# A nanobody against a Cellvibrio outer membrane beta-barrel

The starting design was a 125-residue nanobody set against a TIGR04219 family outer membrane beta-barrel protein from Cellvibrio. Every structure and binding effect described here was predicted by computation rather than measured.

Target sequence: MKLLSPLVTRSLGAMSLIIASHASADTIFGIYAGAGSWQSEYSGSAGDPSASMDELGFDKNNNTFYYVALEHPIPLIPNIKLQQNDISSRQTGTLTSDFILNNESFGPGSIATDFDLSYTDAVLYYEILDNWLNLDLGITVRKYSGELQARADARTDTVDVDVTLPLGYARFQFDLPLTGFSAGVEANIIKYKDNSVSDYSAKISYMFDSALDLGLEVGYKTASIKIDEDDVITDIRLKGPYAAAIFHF

Starting nanobody: EVQLVESGGGLVEAGGSLRLSCVASGLTLSDYAMAWFRQVPGQEREFVSHISTAGWVKYYADSVKGRFTISRDNAKNAMYLQMNELKPDDTAVYYCAAGPKTRKDSKLPENYKFWGQGTQVTVSS

The two are predicted to dock like this:
């Protein structure tokens, strides 16, 4: 078992490093880690002919995520965050009309769907502002390595999701002075031709006054995957609240 | 004139790797879905892999899934096939094809407009 790889290979940019923002002048290195759960609700459609996420049986699902980040004072070298986000679900639904995921046609009736759009993010960013008002800008290199599968009776249809995308990254955060509270937003976005991937979050976090810099974060995240190419039409949205534990070393 | 030119074929031992390239001239590949097919003499062309126009959607024949990886670089007007863990059964002439902006019937050779001349891949046991 590769115990070291789970901490590095799975990530999502929705997680904030609010406590990790160094407000003091003498910060040298910051190692930050977080883990949490995102209760997302699926909407939209997949396939052409399409089926809605409701017809495929997708409603709410809990997705786990975790990350580690290194912030440092070295100029010209960006900070890095590695985040894993596990987004997968297995559902059974009922189709009301024809549906094609890839090559097989599925008519009305019962259908089973496996959905895995888990991804790993490597976020490279600079702290543009780093006081009680924080602004981070950079890029996210996101790798999807999963699949979508539909099954009915003896027929199986599969689409492999194996793509690496560069996304624009931004985080804006306000630290409330003399408290442990922070509030902020974070976003990743890429558009290429008629395809797009984006995620946005809004969050509030609190650092406990303890020997370890331990904190909690709650927020709301939306994510969108739009594919419109080669008669593949997919418009899947996830949205919902999340909570995370945050550690600073 | 439209040309698709494959390269990177050759002789390799079982378990080895090859990387095939397909470079287009007279055709802007970013306007086309692309595929790899292979053919053993005396047999019909066999579907290997397909990649969507923007490259975000890929699919593979069951016989190569997990071992082969299709990719494209539209800036270089090129498509690639990374072939790992090669088996003697992978021995064939490999063709690149450019064709319909649809996934329906993308496994059928007759749905592709433009074809390369092929490159030989031979896997020795």
């Amino acid at each position: 078992m590769k115990l070291l790889s789970p901490l590095v290979t799975r990530s999502l940019g929705a997680m904030s490093l609010i406590i990790a923002s160094h407000a003091s002048a003498d910060t040298i290195f910051g190692i930050y880690a977080g883990a949490g759960s995102w209760q997302s609700e699926y909407s939209g459609s997949a396939g052409d002919p399409s089926a809605s996420m409701d017809e495929l049986g997708f409603d709410k699902n809990n997705n786990t995520f975790y990350y580690v980040a290194l912030e440092h004072p070295i100029p010209l070298i960006p900070n890095i965050k590695l985040q894993q986000n596990d987004i997968s679900s297995r559902q059974t639904g009922t189709l009301t009309s024809d549906f094609i995921l890839n090559n097989e046609s599925f008519g009305p009736g019962s259908i089973a769907t496996d959905f895995d759009l888990s991804y790993t993010d490597a976020v490279l960013y600079y702290e543009i502002l780093d006081n009680w008002l924080n602004l981070d800008l950079g890029i996210t290199v996101r790798k999807y390595s999963g699949e979508l599968q539909a099954r009915a009776d003896a027929r199986t249809d599969t689409v492999d999701v194996d793509v690496t995308l560069p996304l624009g990254y931004a985080r804006f955060q306000f630290d409330l002075p003399l408290t442990g509270f922070s509030a902020g937003v974070e976003a990743n976005i890429i558009k290429y031709k008629d395809n797009s991937v984006s995620d946005y979050s809004a969050k509030i976090s609190y650092m406990f006054d303890s020997a370890l810099d331990l904190g909690l974060e709650v927020g709301y995240k939306t994510a969108s995957i739009k594919i419109d190419e080669d008669d593949v039409i997919t418009d899947i949205r996830l949205k919902g609240p999340y909570a995370a534990a945050i550690f600073h070393f | 004139e439209v040309q698709l030119v494959e390269s990177g074929g050759g002789l390799v031992e079982a378990g080895g790797s090859l990387r095939l390239s397909c470079v287009a001239s007279g055709l802007t590949l970013s306007d086309y879905a692309m595929a790899w097919f292979r053919q053993v003499p005396g047999q019909e062309r066999e579907f290997v892999s397909h990649i969507s126009t923007a490259g975000w959607v890929k699919y593979y024949a069951d016989s190569v899934k997990g071992r082969f990886t299709i990719s494209r670089d539209n800036a270089k007007n090129a498509m690639y096939l990374q072939m790992n863990e090669l088996k003697p059964d992978d021995t064939a002439v490999y063709y690149c094809a450019a064709g319909p902006k649809t996934r329906k019937d993308s496994k059928l050779p007759e749905n592709y407009k433009f074809w390369g001349q092929g490159t030989q891949v031979t896997v020795s046991s």

Numbering runs sequentially along each chain, not by an antibody scheme.

The binder's CDR2 lay against the barrel's strands. Its Trp56 rested on target residues including Leu165 and Val197, its Val57 met Ile227, and its Ser52 and Thr53 hydrogen-bonded to Glu229 and Asp230, respectively. From CDR3, Arg103 reached the target's loops at Asp48, Asn102 and Asp230, while framework Lys65 formed salt bridges with the target's Glu147 and Asp160. This design was the first running best.

## S52D, K58V, Y59H and D105N

The binder bearing these changes was predicted to engage the target far less tightly than the running best did. No reliable pose emerged. In CDR2, Ser52 had bonded to the target's Glu229, Lys58 to the backbone of Asp162, and Tyr59 had leaned on Asn102; CDR3's Asp105 only grazed the target. Placing aspartate beside glutamate plausibly caused repulsion, though no change was isolated.

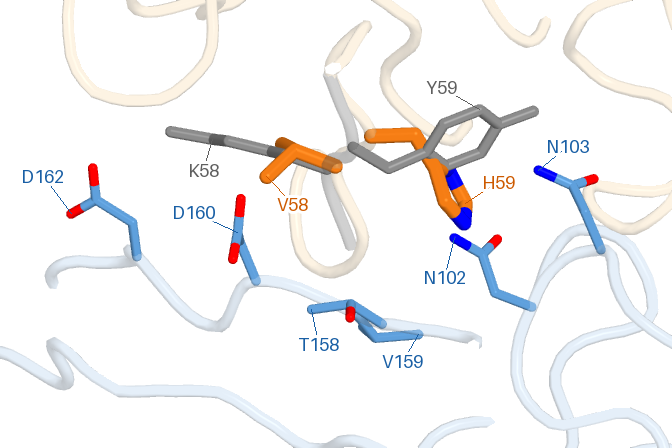
Y59H and K58V overlaid on the earlier pose near target Asn102, Asp160 and Asp162, with old side chains gray, new ones orange and target residues blue. The close-ups each come from a single predicted structure, whose polar contacts are dashed; only those that persist from model to model count as bonds in the text.

## S30G, A33G, S52T and W56F

These changes were expected to weaken binding greatly, and the model could not place the binder with confidence. In CDR1, Ser30 had made a backbone hydrogen bond to the target's Lys193, while Ala33 brushed Asp230. Two new glycines may have loosened that loop, but the simultaneous CDR2 changes beside the target's Glu229 and Leu165 left the cause open.

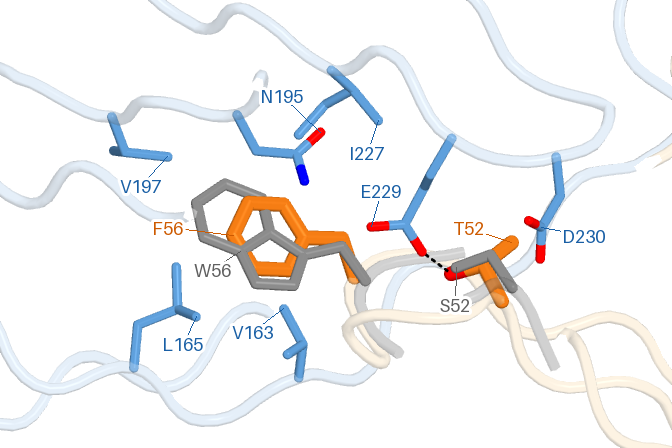
W56F and S52T near target Leu165, Ile227 and Glu229.

## S52T, V57F and Y59T

With these CDR2 changes, the predicted complex was far more stable, and the design became the running best. Where Val57 had met the target's Ile227, Phe57 spread across Val159, Val161, Ile227 and Val232. Thr52 kept the hydrogen bond to Glu229, and Thr59 hydrogen-bonded to the target's Asn102, which tyrosine had simply rested against.

Elsewhere, the binder's Trp56 gained contact with Ile227 and its Tyr60 with Asp160, while its Ser30 lost the bond to Lys193. Covering a hydrophobic patch with an aromatic ring is an attractive explanation, but the three changes shared the credit.

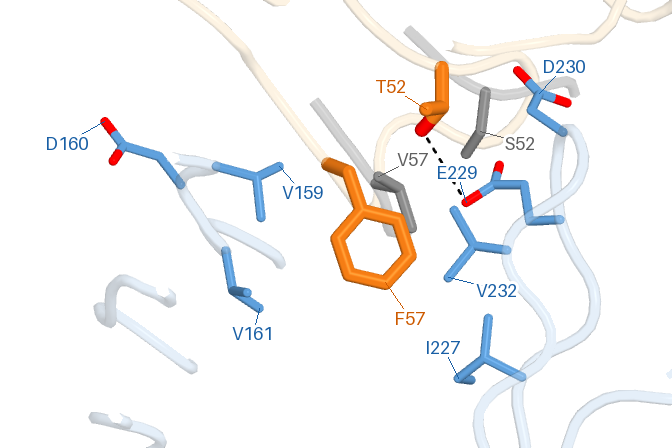
V57F and S52T beside target Val159, Val161, Ile227, Glu229 and Val232.

## T53G, T59Y and R103Y

The binder carrying this set was modelled as holding the target far less tightly than the running best, with no dependable pose. The binder's Thr53 had bonded to Asp230, and its Thr59 and Arg103 to the target's Asn102. Losing two hydroxyls and a long, positive hydrogen-bond donor probably disrupted that polar network.

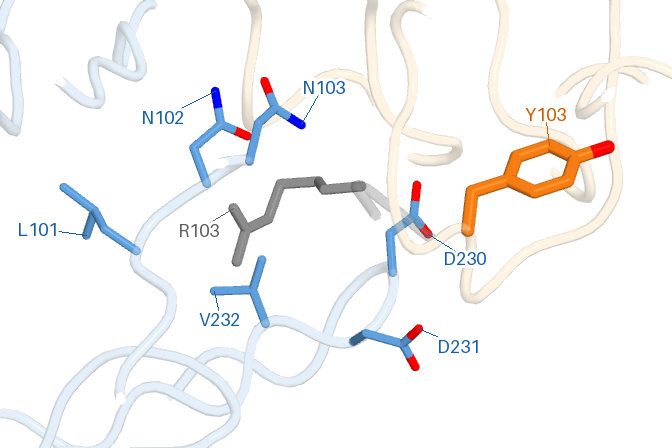
R103Y overlaid on the earlier pose near target Asn102, Asp230 and Val232.

## F57D, K101T, T102S and R103V

This combination was expected to weaken binding sharply, and its placement was uncertain. Aspartate replaced the binder's Phe57 over the hydrophobic patch, where burying a charge would be costly. CDR3 also lost Lys101 and Arg103, both positive and near the target's Asp230, while Thr102, which had bonded to Asp231, became serine. Either the buried acid or the lost positive charge could have contributed.

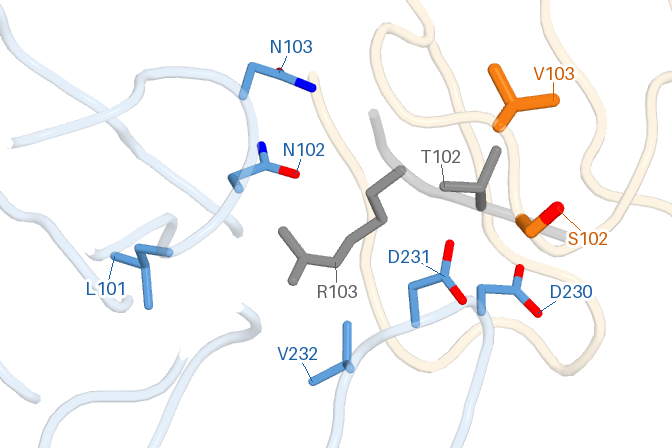
R103V and T102S overlaid on the earlier pose near target Asn102, Asp230 and Asp231.

## T52D

Once the binder acquired T52D, the predicted complex was far less stable. Thr52 had hydrogen-bonded to the target's Glu229 and touched Asp230; the aspartate variant found no convincing pose. A carboxylate cannot ordinarily donate that bond and would likely repel both acids. This single change also supported the suspicion about S52D.

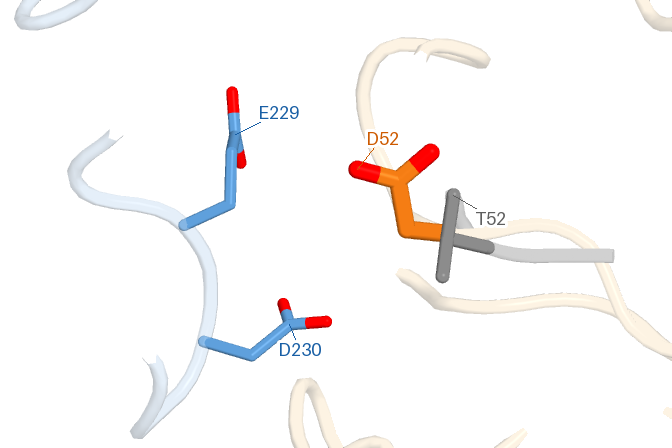
T52D beside target Glu229 and Asp230.

## T52Y

The binder bearing T52Y was predicted to engage the target far less tightly than the running best did. Again, no trustworthy pose appeared. Tyrosine retains a hydroxyl, but carries it at the end of a large ring. Reaching the target's Glu229 from this position therefore seemed to require a small side chain as well as a donor.

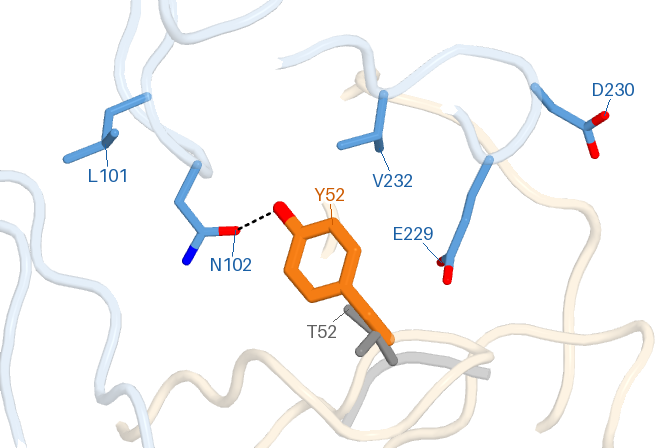
T52Y near target Asn102, Glu229, Asp230 and Val232.

## T53V, G55R, K101A and R103L

These changes were expected to weaken binding severely, and the pose was unresolved. Valine removed the hydroxyl of the binder's Thr53, a partner of the target's Asp230. Arginine added bulk at Gly55, whose backbone had bonded to Glu229, and CDR3 again lost two positive charges. Crowding and lost polar contacts were both plausible causes.

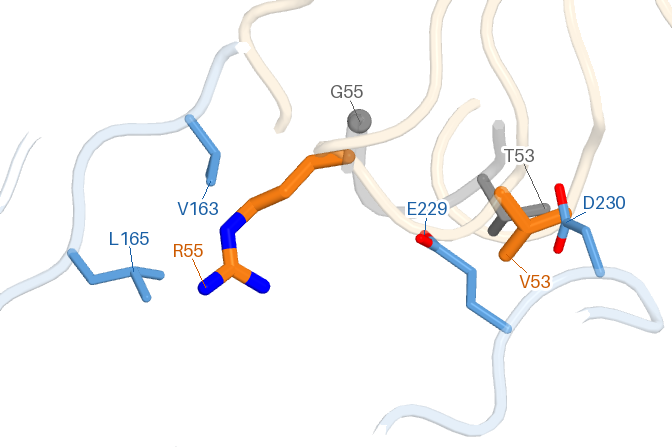
G55R and T53V overlaid on the earlier pose near target Val163, Glu229 and Asp230.

## W56F

With W56F in CDR2, the computed complex was more stable, making this the running best. Phenylalanine gave up tryptophan's contact with the target's Val197 but retained Val163, Leu165, Ile227 and the backbone bond to Glu229. The binder's Arg103 also picked up the target's Ile100. The smaller ring may have fitted more comfortably, although the contacts alone did not explain the gain.

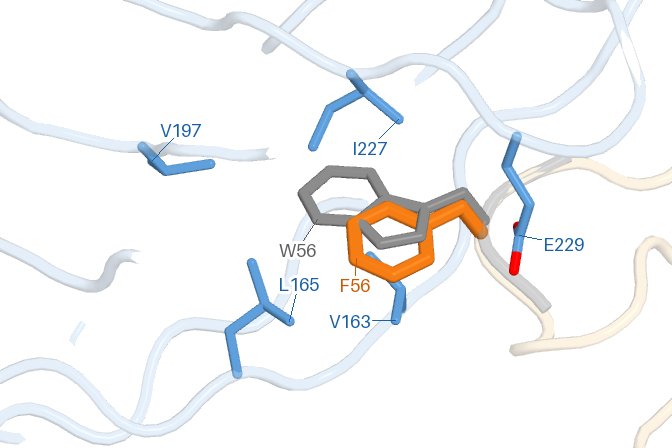
W56F among target Val163, Leu165, Val197 and Ile227.

## A33G, G99A, K101R and T102S

The binder bearing these changes was predicted to engage the target more tightly than the running best, which it replaced. In CDR3, Arg101 settled against the target's Asp230, which lysine had only skimmed, while Ser102 lost threonine's hydrogen bond to Asp231. Gly33 and Ala99 made no lasting target contact.

Nearby, the binder's Arg103 exchanged a bond to the backbone of Asp48 for a salt bridge with it, and its Asp105 and Ser106 engaged the target's Asn103. CDR3 may have seated better, though no single change could be credited. A33G, S52T and W56F had now all been carried forward despite appearing together in an earlier, much weaker prediction. That difference could reflect S30G or the other changes made since.

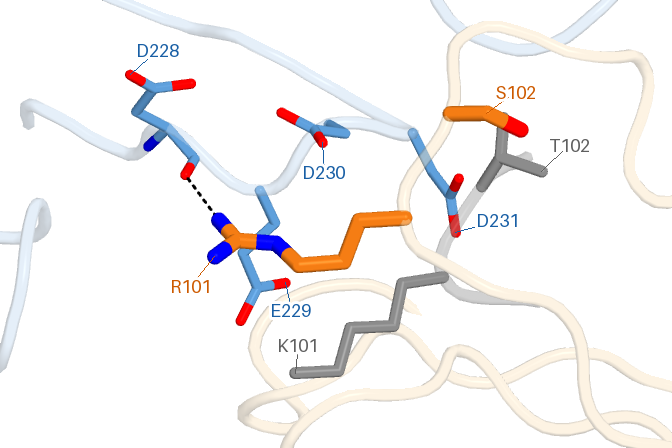
K101R and T102S near target Asp230 and Asp231.

## T53Q, K104G and D105N

This set was expected to leave binding about as it was, and it was not kept. The binder's Thr53 by now only brushed Glu229, whereas Gln53 bonded to the backbone of the target's Asp230. Gly104 gained a backbone bond to Asp231, and Asn105 maintained contact with the target's Asn103. However, the binder's Tyr60 left Asp160. New hydrogen bonds need not bring a net gain, since they often replace bonds to water.

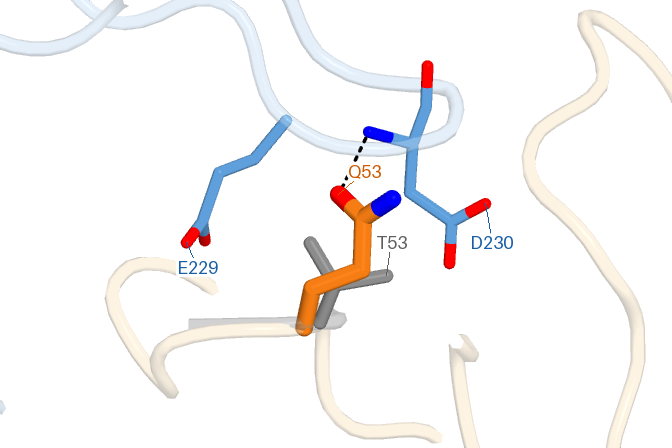
T53Q beside target Glu229 and Asp230.

## S30I, F56Q, S102V and D105S

With these changes, the predicted complex was far less stable and had no well-defined pose. The binder's Ser30 and Ser102 had been marginal contacts, and its Asp105 had rested on the target's Asn103. Phe56, however, had covered Val163, Leu165 and Ile227. Polar glutamine probably suited that surface less than either aromatic ring, though it was not tested alone.

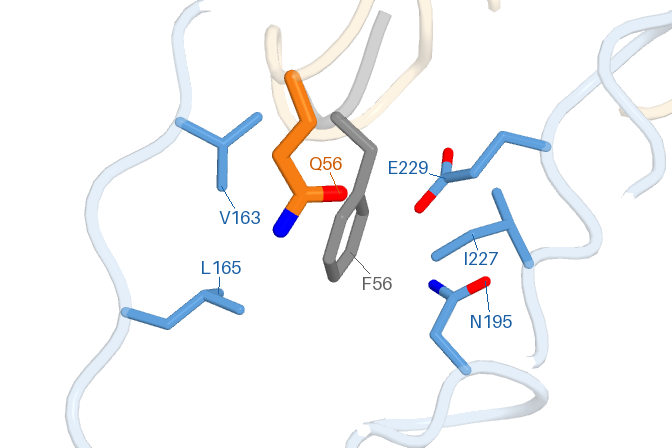
F56Q among target Val163, Leu165 and Ile227.

## S30P, A54V, F57G and R103Y

This binder was modelled as engaging the target far less tightly than the running best did. Here a pose was available to inspect. Gly57 scarcely reached the patch that phenylalanine had covered, Tyr103 lost the salt bridge to the target's Asp48, and Arg101 left Asp230. Val54 kept the backbone bond to Glu229 but lost Tyr192, while Pro30 stayed peripheral. The lost hydrophobic cover and charge pairing were the likeliest causes.

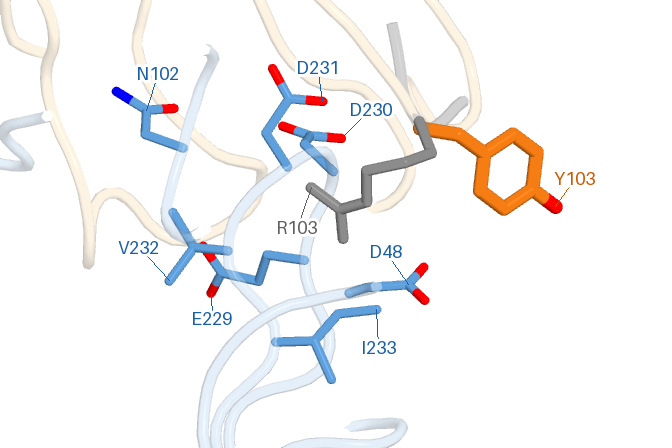
R103Y near target Asp48, Asp230 and Asp231.

## A54R, F57G, R103L and S106L

These changes were expected to weaken binding greatly, and no credible pose resulted. The binder again lost the Phe57 ring and the Arg103 charge. Arginine might also have crowded the target's Tyr192, where Ala54 had fitted, and leucine removed the Ser106 hydroxyl beside the target's Asn103. Their separate effects could not be distinguished.

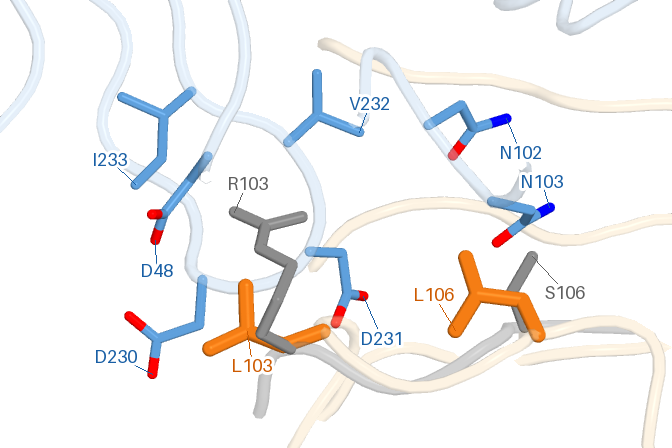
R103L and S106L overlaid on the earlier pose near target Asp48 and Asn103.

## T52I, G55K and D105E

After these changes, the computed complex was far less stable, with the binder's position in doubt. Isoleucine lacked the hydroxyl that Thr52 offered the target's Glu229, consistent with the earlier results at that position. Lysine added bulk at the binder's Gly55, and glutamate lengthened its Asp105 beside the target's Asn103, so either could also have contributed.

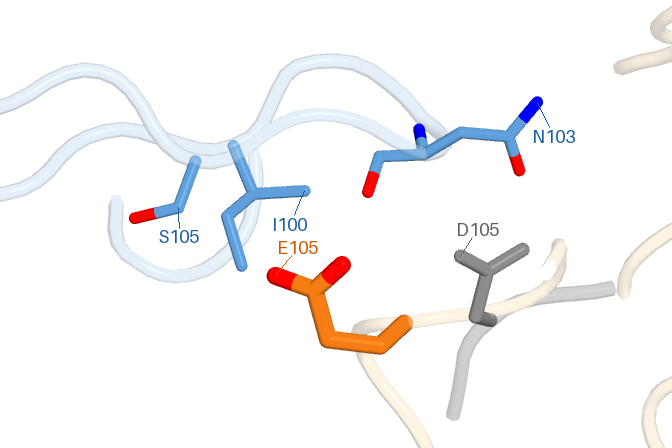
D105E near target Ile100, Asn103 and Ser105.

## What the predictions favor

The best design overall carried A33G, S52T, W56F, V57F, Y59T, G99A, K101R and T102S. It had a confidently modelled interface and was predicted to bind far better than the start.

Final nanobody: EVQLVESGGGLVEAGGSLRLSCVASGLTLSDYGMAWFRQVPGQEREFVSHITTAGFFKTYADSVKGRFTISRDNAKNAMYLQMNELKPDDTAVYYCAAAPRSRKDSKLPENYKFWGQGTQVTVSS

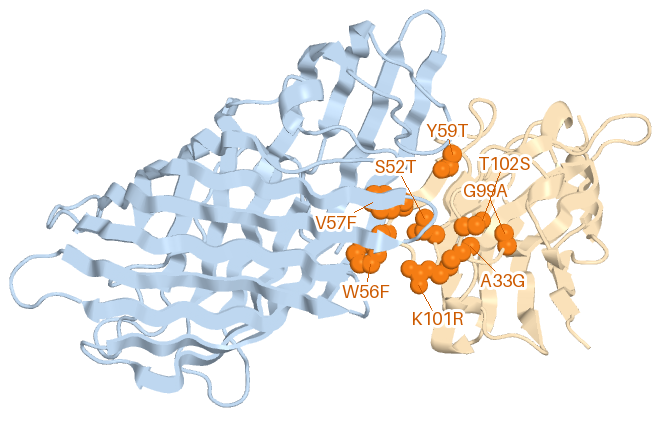
The final complex, with the target pale blue, the binder pale orange and side chains differing from the start as orange spheres.

The predictions favored phenylalanines at binder positions 56 and 57, covering the target's hydrophobic strand residues Val159, Val161, Val163, Leu165, Ile227 and Val232. They also favored a small hydroxyl side chain at binder position 52 for Glu229. Among the target's loops, the binder's Thr59 bonded to Asn102 and its Ser106 to Asn103.

Positive side chains complemented the surrounding target acids: Arg103 met Asp48, Arg101 met Asp230, Lys58 met Asp162, and Lys65 met Glu147 and Asp160, although none was tested in isolation.

The predictions argued most directly against an acid or a large ring at binder position 52. On the weaker evidence of combined changes, they also disfavored enlarging Ala54 or Gly55, putting polar residues or glycine in place of the aromatic pair, and replacing Arg103.